Target, diadenosine hexaphosphate hydrolase: MATPDFIRTLRASAGNQLLWLPGVTALVFDDEDRVLLGRRSDTGRWALIGGIPDPGEQPAACAVREVYEETAVRCVAERIVLVQALDPVRYDNGDVCQYMDTTFYCRAVGGEARVNDDESLDVGWFSLDALPDLNEFALFRIKQAMSDTVTWFDPTA

Starting nanobody, numbered sequentially along the chain: EVQLVESGGGLVQPGGSLRLSCAASGVTFSTYAAGWFRQAPGKGREFVATHPRPGSDFRTNYADSVKGRFTISRDNAGNSVYLQMNSLRAEDTAVYYCLFEDDLLPTAYPRAVYWGQGTQVTVSS

Co-folded model of the target and the binder:
């Protein structure tokens, strides 16, 4: 994902300091309860679709937009699966970000899944019993979406 | 500085065994999954096996082509990952790369992902 313009503007004044940013993740399911995944060009690994809301953009709108931009699939956001503050990320250039992630359960309503951006090698629908290798971030979100319709949050204080 | 040092590659006959090692240093990898990918000549990089972060409830994963023949393991600190490769076949010939990737962060941005330089495995009579 390219760095959004508003982040570049912030970096011009804030330098490498921690930026506390919103983020969204989309769990997109089709009629067969297969999940939509993208294969990243930088690692060759499969991953969930997601991104950063633009200023003024609602989180659900961002999830739907990112799914279309990366995969050409049209979807509707139906519920929030979870909200989670993630650990800080330190980038090679010294920048530090930390994200509040909102993960949405989405239902596919149209379009044929295909590579639709410059950052993907492949896009595909996967049956939940035949998932490719995914990290814990992704697996946890899939598990939560399938276990309960109540929004999850970390209860620890 | 993060360094990944791979070892254990070489030439082996069909049916033979090799054990690959990847030692990581320069940072603590307690939130990282670790694994192996391979690349045969003229092909893309292919998933082989992963081990989740230390203490995870999630399990190891294997490509279908290696299940039952390859075993991934990891030391308790999580800084080294191993691949025991048994019953090797000609189609296992490839450069094998170790990978460390954060298990708890999203994939939407440049992530803390570290690759080794690769070690050649050649299975030939």
């Amino acid at each position: 994902m390219a760095t959004p313009d508003f982040i570049r503007t912030l970096r011009a004044s804030a330098g490498n300091q921690l930026l506390w940013l919103p983020g969204v993740t989309a769990l997109v399911f089709d009629d067969e309860d297969r999940v939509l995944l993208g294969r990243r060009s930088d690692t060759g690994r499969w991953a969930l679709i997601g991104g950063i809301p633009d200023p003024g953009e609602q989180p659900a709108a961002c999830a739907v937009r990112e799914v279309y931009e990366e995969t050409a699939v049209r979807c509707v956001a139906e519920r929030i699966v979870l909200v989670q503050a993630l650990d800080p990320v330190r980038y090679d250039n010294g920048d530090v970000c930390q994200y509040m992630d909102t993960t949405f359960y989405c239902r596919a309503v149209g379009g044929e899944a295909r590579v639709n951006d410059d950052e993907s090698l492949d896009v595909g629908w996967f049956s939940l019993d035949a998932l490719p290798d995914l990290n814990e971030f992704a697996l946890f979100r899939i598990k939560q979406a399938m276990s309960d319709t109540v929004t999850w949050f970390d209860p620890t204080a | 500085e993060v360094q990944l040092v791979e070892s254990g590659g070489g030439l082996v006959q069909p049916g033979g065994s090799l054990r690959l090692s990847c030692a990581a240093s320069g940072v603590t990898f307690s939130t990282y999954a670790a694994g192996w990918f391979r690349q045969a000549p003229g092909k893309g990089r292919e998933f082989v096996a992963t081990h989740p972060r230390p203490g995870s409830d999630f399990r190891t994963n294997y490509a279908d082509s290696v299940k039952g023949r390859f075993t991934i393991s990891r030391d308790n600190a999580g800084n080294s990952v191993y691949l025991q490769m048994n019953s090797l076949r000609a189609e296992d010939t490839a450069v094998y790369y170790c990978l460390f990737e954060d298990d708890l962060l999203p994939t939407a941005y440049p992530r803390a992902v570290y690759w080794g330089q690769g070690t050649q495995v050649t299975v030939s009579s």

All structures and binding outcomes here were predicted from a modelled interface, and none was measured.

The first design, T50Q+R53N+E101R+V113M, came out far behind the starting nanobody in the prediction. In that reference, binder Thr50 hydrogen-bonded to target Asp133, binder Val113 rested on target Thr43, and binder Arg53 and Glu101 formed salt bridges with target Glu136 and Arg45, respectively. The variant could not be placed reliably. An arginine facing target Arg45 may have turned attraction into repulsion, but its effect was not isolated.

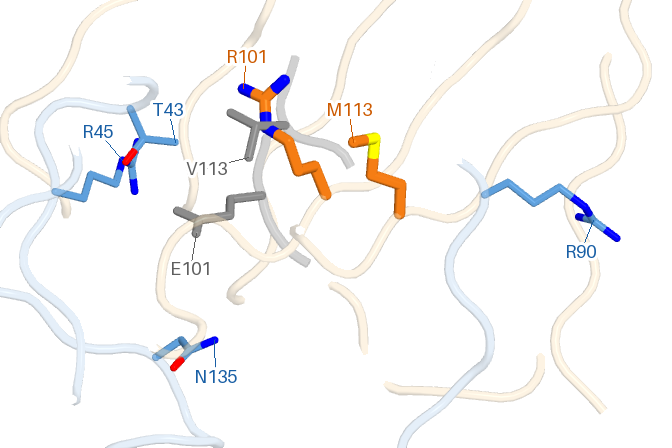
E101R and V113M near target Thr43 and Arg45, with old side chains in gray, new ones in orange and target residues in blue. In every panel, a dashed line is a polar contact in that particular model; the text goes by what most predictions agree on, which may be fewer bonds.

S56G+F58W+Y109W underperformed in silico by a wide margin. In the reference, binder Ser56 hydrogen-bonded to target Glu136, binder Phe58 lay against target Glu136 and Leu139, and Tyr109 of the binder's CDR3 loop met target Gly51 and Tyr99. No dependable complex emerged, so crowding by the two larger tryptophans remained only a possibility.

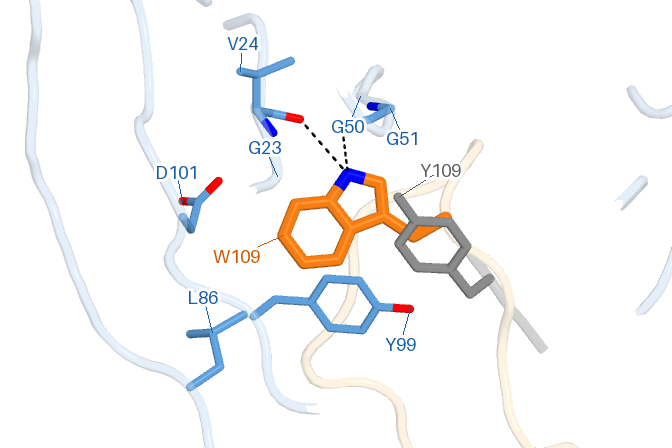
Y109W among target Gly23, Gly51, Tyr99 and Asp101.

S56R+F58M+D103T+P110F was predicted to be strongly deleterious. Binder Asp103 had made backbone hydrogen bonds to target Glu136 and Phe137, despite sharing the glutamate's charge, and binder Pro110 had leaned on target Tyr91. Any relief from removing that charge was apparently outweighed, though the model was too uncertain to show how.

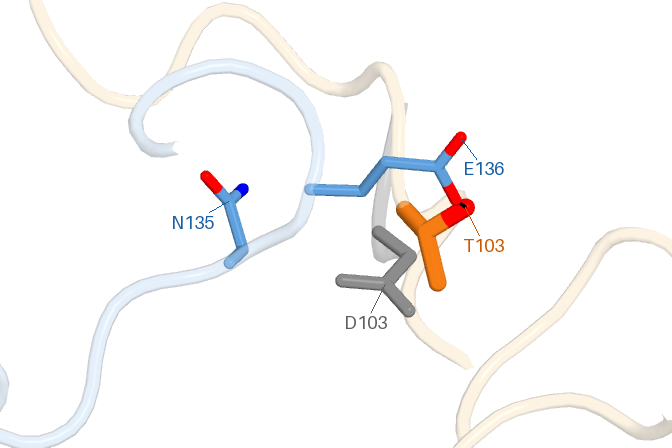
D103T beside target Asn135 and Glu136.

With R53K+L104V+L105A+Y109G, the design came out behind in the prediction. Binder Lys53 preserved the salt bridge to target Glu136, but the smaller CDR3 residues gave up packing: position 104 on target Glu136, 105 on target Leu86 and Val89, and 109 on target Gly51 and Tyr99. The nanobody shifted and lost contacts with target Asp133. A new backbone hydrogen bond from binder Gly109 to target Arg40 and fresh packing elsewhere seemed insufficient compensation.

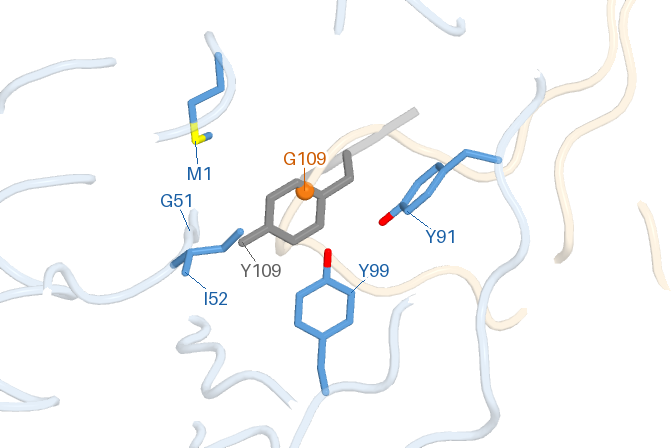
Y109G with target Gly51, Ile52, Tyr91 and Tyr99.

L104G+L105G+Y109F+A112G was predicted to impair binding severely. On the binder, it removed two packing leucines and the Tyr109 hydroxyl, while Ala112 had held no lasting contact. No trustworthy arrangement was found. Three added glycines may have left CDR3 too flexible to hold its shape against the target.

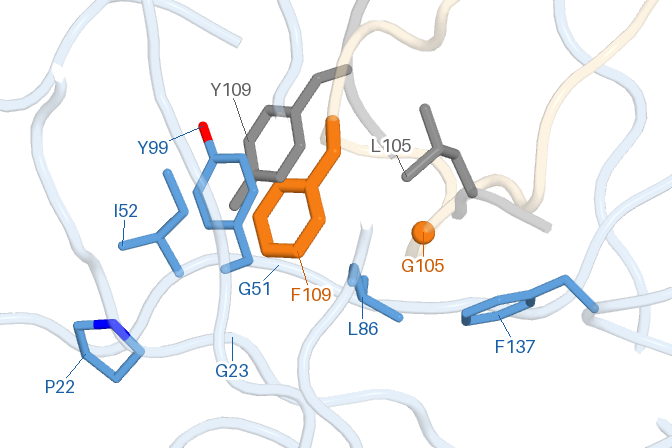
Y109F and L105G near target Gly51, Leu86, Tyr99 and Phe137.

The pair S56G+E101L fell far behind in the prediction. It took away the binder hydroxyl that bonded to target Glu136 and the carboxylate that paired with target Arg45. Losing both polar anchors was a plausible cause, although the variant's own contacts could not be resolved.

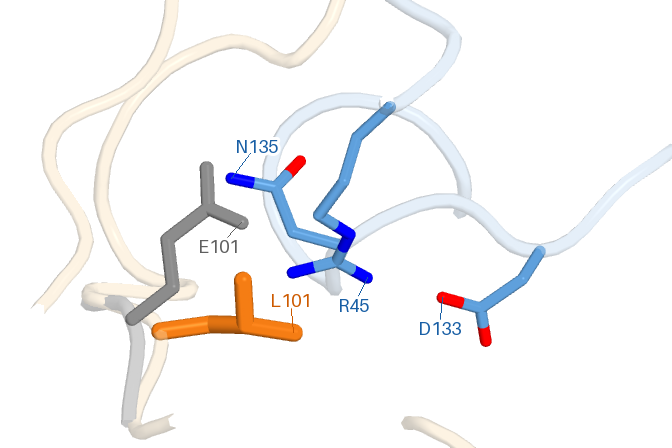
E101L, laid onto the reference pose, near target Arg45, Asp133 and Asn135.

D102V+D103E+L105F+P106R underperformed heavily in silico. The backbone of binder residues 102, 103 and 105 had bonded to the target stretch from Asn135 to Phe137, and binder Pro106 had nestled against target Leu86 and Phe137. Arginine probably suited that nonpolar patch poorly, but there was no reliable structure to check. The starting nanobody remained the reference.

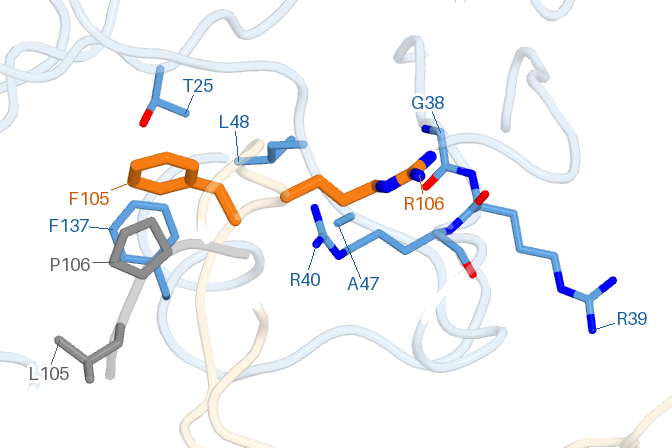
L105F and P106R, laid onto the reference pose, near target Arg40, Leu48 and Phe137.

L105V+R111S was predicted to be beneficial and became the reference. Binder Val105 lost touch with target Leu86 but kept the packing on target Val89 and the backbone bond to target Asn135. Binder Arg111 had hydrogen-bonded to target Thr43 while sitting close to the positive charge of target Arg40, whereas serine only grazed both. Relief of that repulsion seemed the likeliest reason, though the two substitutions were not tested apart.

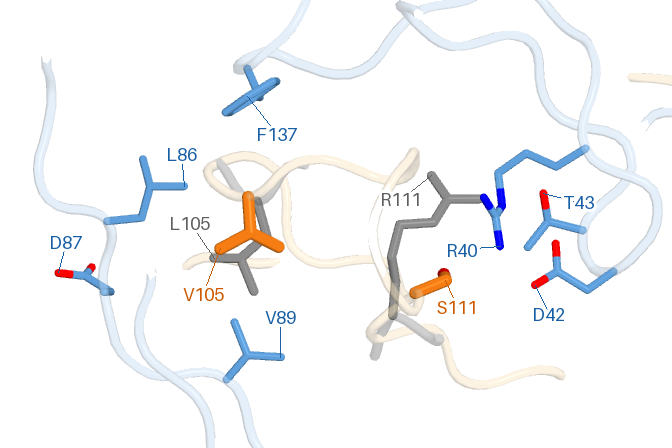
L105V and R111S with target Arg40, Thr43, Leu86 and Val89.

On that background, F58K+Y109W underperformed in silico. Binder Lys58 still met target Leu139 and traded packing on target Glu136 for a hydrogen bond to the backbone of target Leu134. In the new reference, binder Tyr109 hydrogen-bonded to the target's Asp101 and Val24 backbone. Tryptophan spread onto target Gly50 and Ile52 but made neither bond, suggesting that extra ring surface was a poor exchange for the hydroxyl.

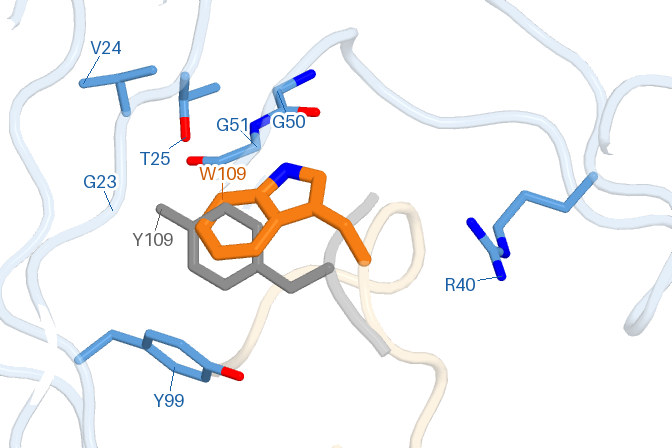
Y109W against target Gly23, Val24, Gly50, Gly51 and Tyr99.

F58G+P106S+A108P came out ahead in the prediction, and all three substitutions were carried forward. Binder Ala108 had touched only target Gly50, while proline also reached target Thr25, Ile49 and Phe137, and its backbone bonded to target Arg40. Binder Ser106 exchanged nonpolar packing for hydrogen bonds with target Leu48 and Asn135. The nanobody moved, its Thr50 let go of target Asp133, and its Gly58 made almost no contact. A better seated CDR3 may have outweighed those losses in CDR2.

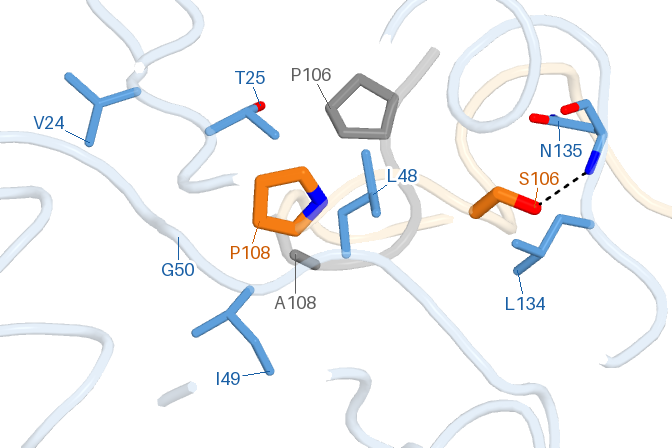
A108P and P106S among target Thr25, Leu48, Ile49, Gly50 and Asn135.

D103P+L104I+Y109R+Y114F was predicted to be highly deleterious. In the reference, binder Asp103 bonded through its backbone to target Asn135, binder Leu104 met target Val89, and binder Tyr109 and Tyr114 hydrogen-bonded to target Asp101 and Asp92, respectively. The variant found no convincing position. Proline may have distorted the loop, or arginine may have fitted the site of the aromatic ring poorly.

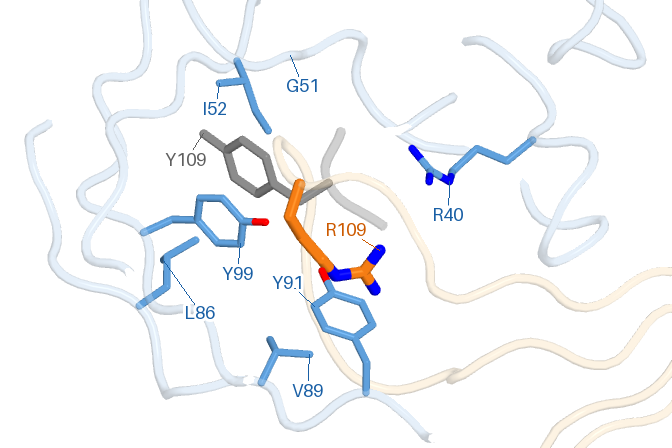
Y109R near target Arg40, Gly51, Leu86 and Tyr99.

R53P+D103Q+P110A+Y114L outperformed the reference in silico and replaced it. Binder Arg53 had already lost its salt bridge, so proline cost no steady contact. Binder Gln103 kept the backbone bond to target Asn135 and added packing there, binder Ala110 met target Tyr99 in place of Met1 and Tyr91, and binder Leu114 largely withdrew from target Asp92. As the nanobody resettled, its Phe37 moved onto target Ser41 and Thr43, and its Glu101 lost the salt bridge to target Arg45. These mixed changes pointed to no single cause.

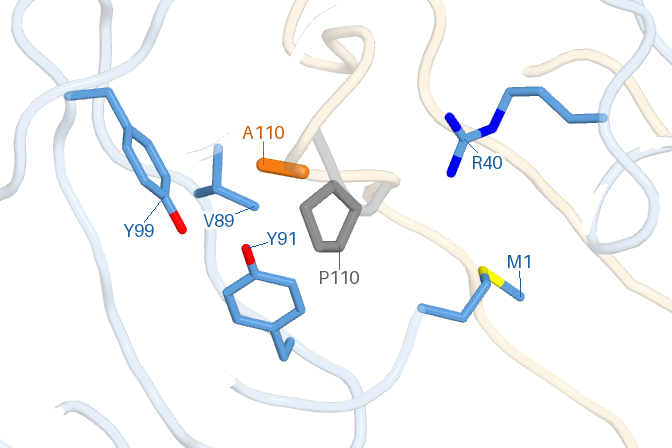
P110A with target Met1, Tyr91 and Tyr99.

G58V+E101Q+Y109N landed far behind in the prediction. Binder Gly58 had only brushed target Asp133, and binder Glu101 had rested on target Thr43. Binder Tyr109 had covered target Gly23, Val24, Gly51, Ile52 and Tyr99 while bonding to target Asp101. Asparagine was probably too small to do the same, though no credible complex was available to confirm it.

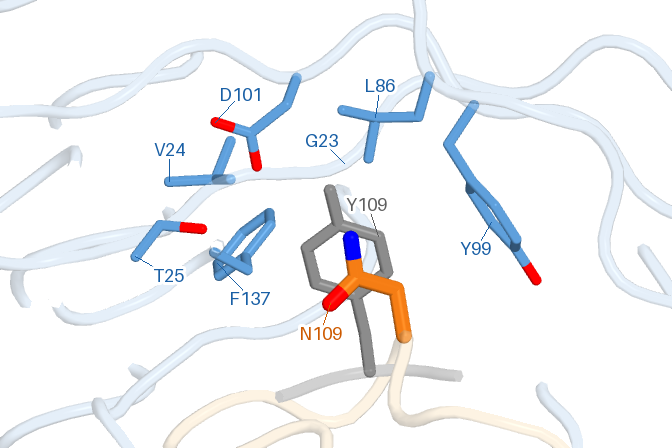
Y109N, laid onto the reference pose, near target Gly23, Val24, Tyr99 and Asp101.

G58N+S111G was predicted to impair binding. Binder Ser111 had by then formed hydrogen bonds to target Arg40 and Asp42, and glycine lost both. Binder Asn58 gained one to target Glu136, while the framework slid back toward some of its earlier contacts. The missing serine hydroxyl could have been responsible, as could the rearrangement.

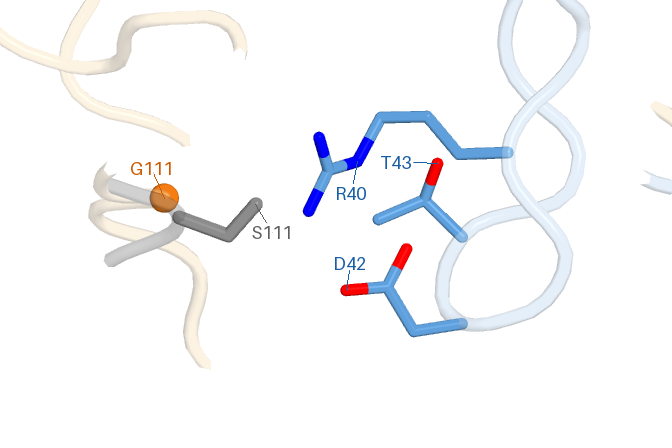
S111G beside target Arg40, Asp42 and Thr43.

V105N+P108F+S111F+V113H underperformed sharply in silico. Binder Val105 had lain on target Val89, and binder Pro108 had fitted against target Leu48, Ile49, Gly50 and Phe137, while binder Val113 was peripheral. The variant could not be positioned with confidence. Two phenylalanines may have overfilled sites held by small residues, and the one at 111 also removed a hydrogen-bonding hydroxyl.

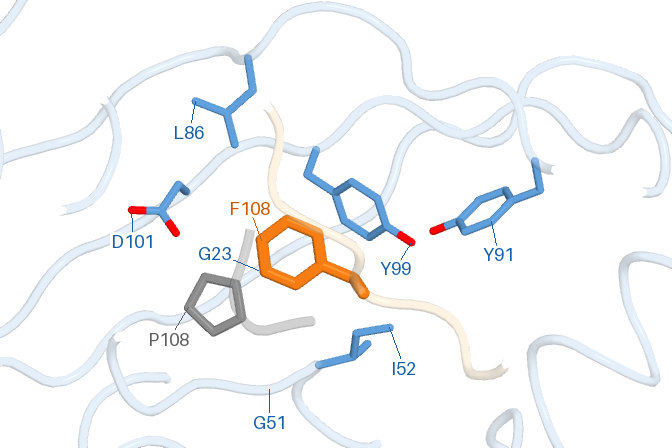
P108F, laid onto the reference pose, near target Gly51, Ile52, Tyr91 and Tyr99.

T50V+H51S+Y109I was predicted to be markedly deleterious. Binder Val50 touched target Arg45 without the hydrogen bond that threonine had made, and binder Ser51 lost only a glancing contact. Binder Ile109 kept much of the tyrosine's packing but not its bond to target Asp101. The backbone bond from binder Arg59 to target Asp133 also disappeared. These polar losses apparently outweighed the gains, which included a restored salt bridge from binder Glu101 to target Arg45.

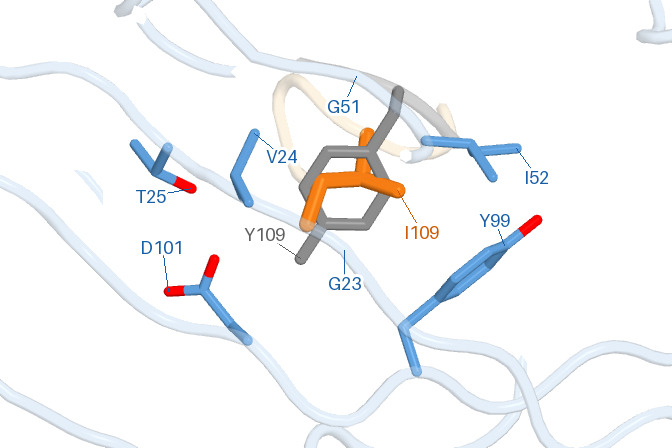
Y109I among target Gly23, Val24, Gly51, Tyr99 and Asp101.

The best design overall carried R53P+F58G+D103Q+L105V+P106S+A108P+P110A+R111S+Y114L. It came out far ahead of the starting nanobody in the prediction, with a confidently modelled interface.

Final sequence: EVQLVESGGGLVQPGGSLRLSCAASGVTFSTYAAGWFRQAPGKGREFVATHPPPGSDGRTNYADSVKGRFTISRDNAGNSVYLQMNSLRAEDTAVYYCLFEDQLVSTPYASAVLWGQGTQVTVSS

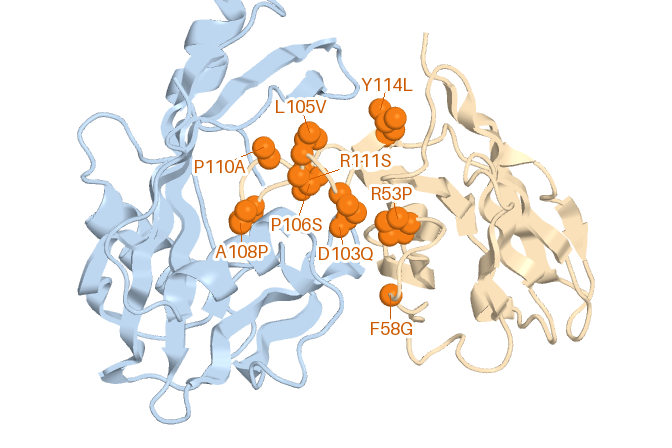
The whole final complex, with the target in pale blue, the binder in pale orange and side chains that differ from the start as orange spheres.

Against this target, the predictions favored an interface carried by CDR3, with tyrosine at binder position 109. Its ring lay against target Gly23, Gly51 and Tyr99, and it hydrogen-bonded to target Asp101. Every design that replaced it fell behind, although always with other substitutions present. Around it, the favored binder residues were compact: proline at 108 against target Leu48 to Gly50 and Phe137, valine at 105 on target Val89, alanine at 110 on target Tyr99, and serine at 111 bonding to target Arg40 and Asp42. Binder Gln103 and Ser106 held target Asn135 through their backbones. Outside the loop, binder Phe37 and Phe47 covered the target between Arg39 and Gly44, and binder Thr50 hydrogen-bonded to target Arg45. Neither starting salt bridge was needed in the final pose.

With the caution that no substitution was tested alone, the predictions argued against positive charge facing target Arg40 or Arg45, bulky residues at binder positions 108 and 111, added glycines in CDR3, and removal of the hydroxyls at binder positions 50, 109 and 111.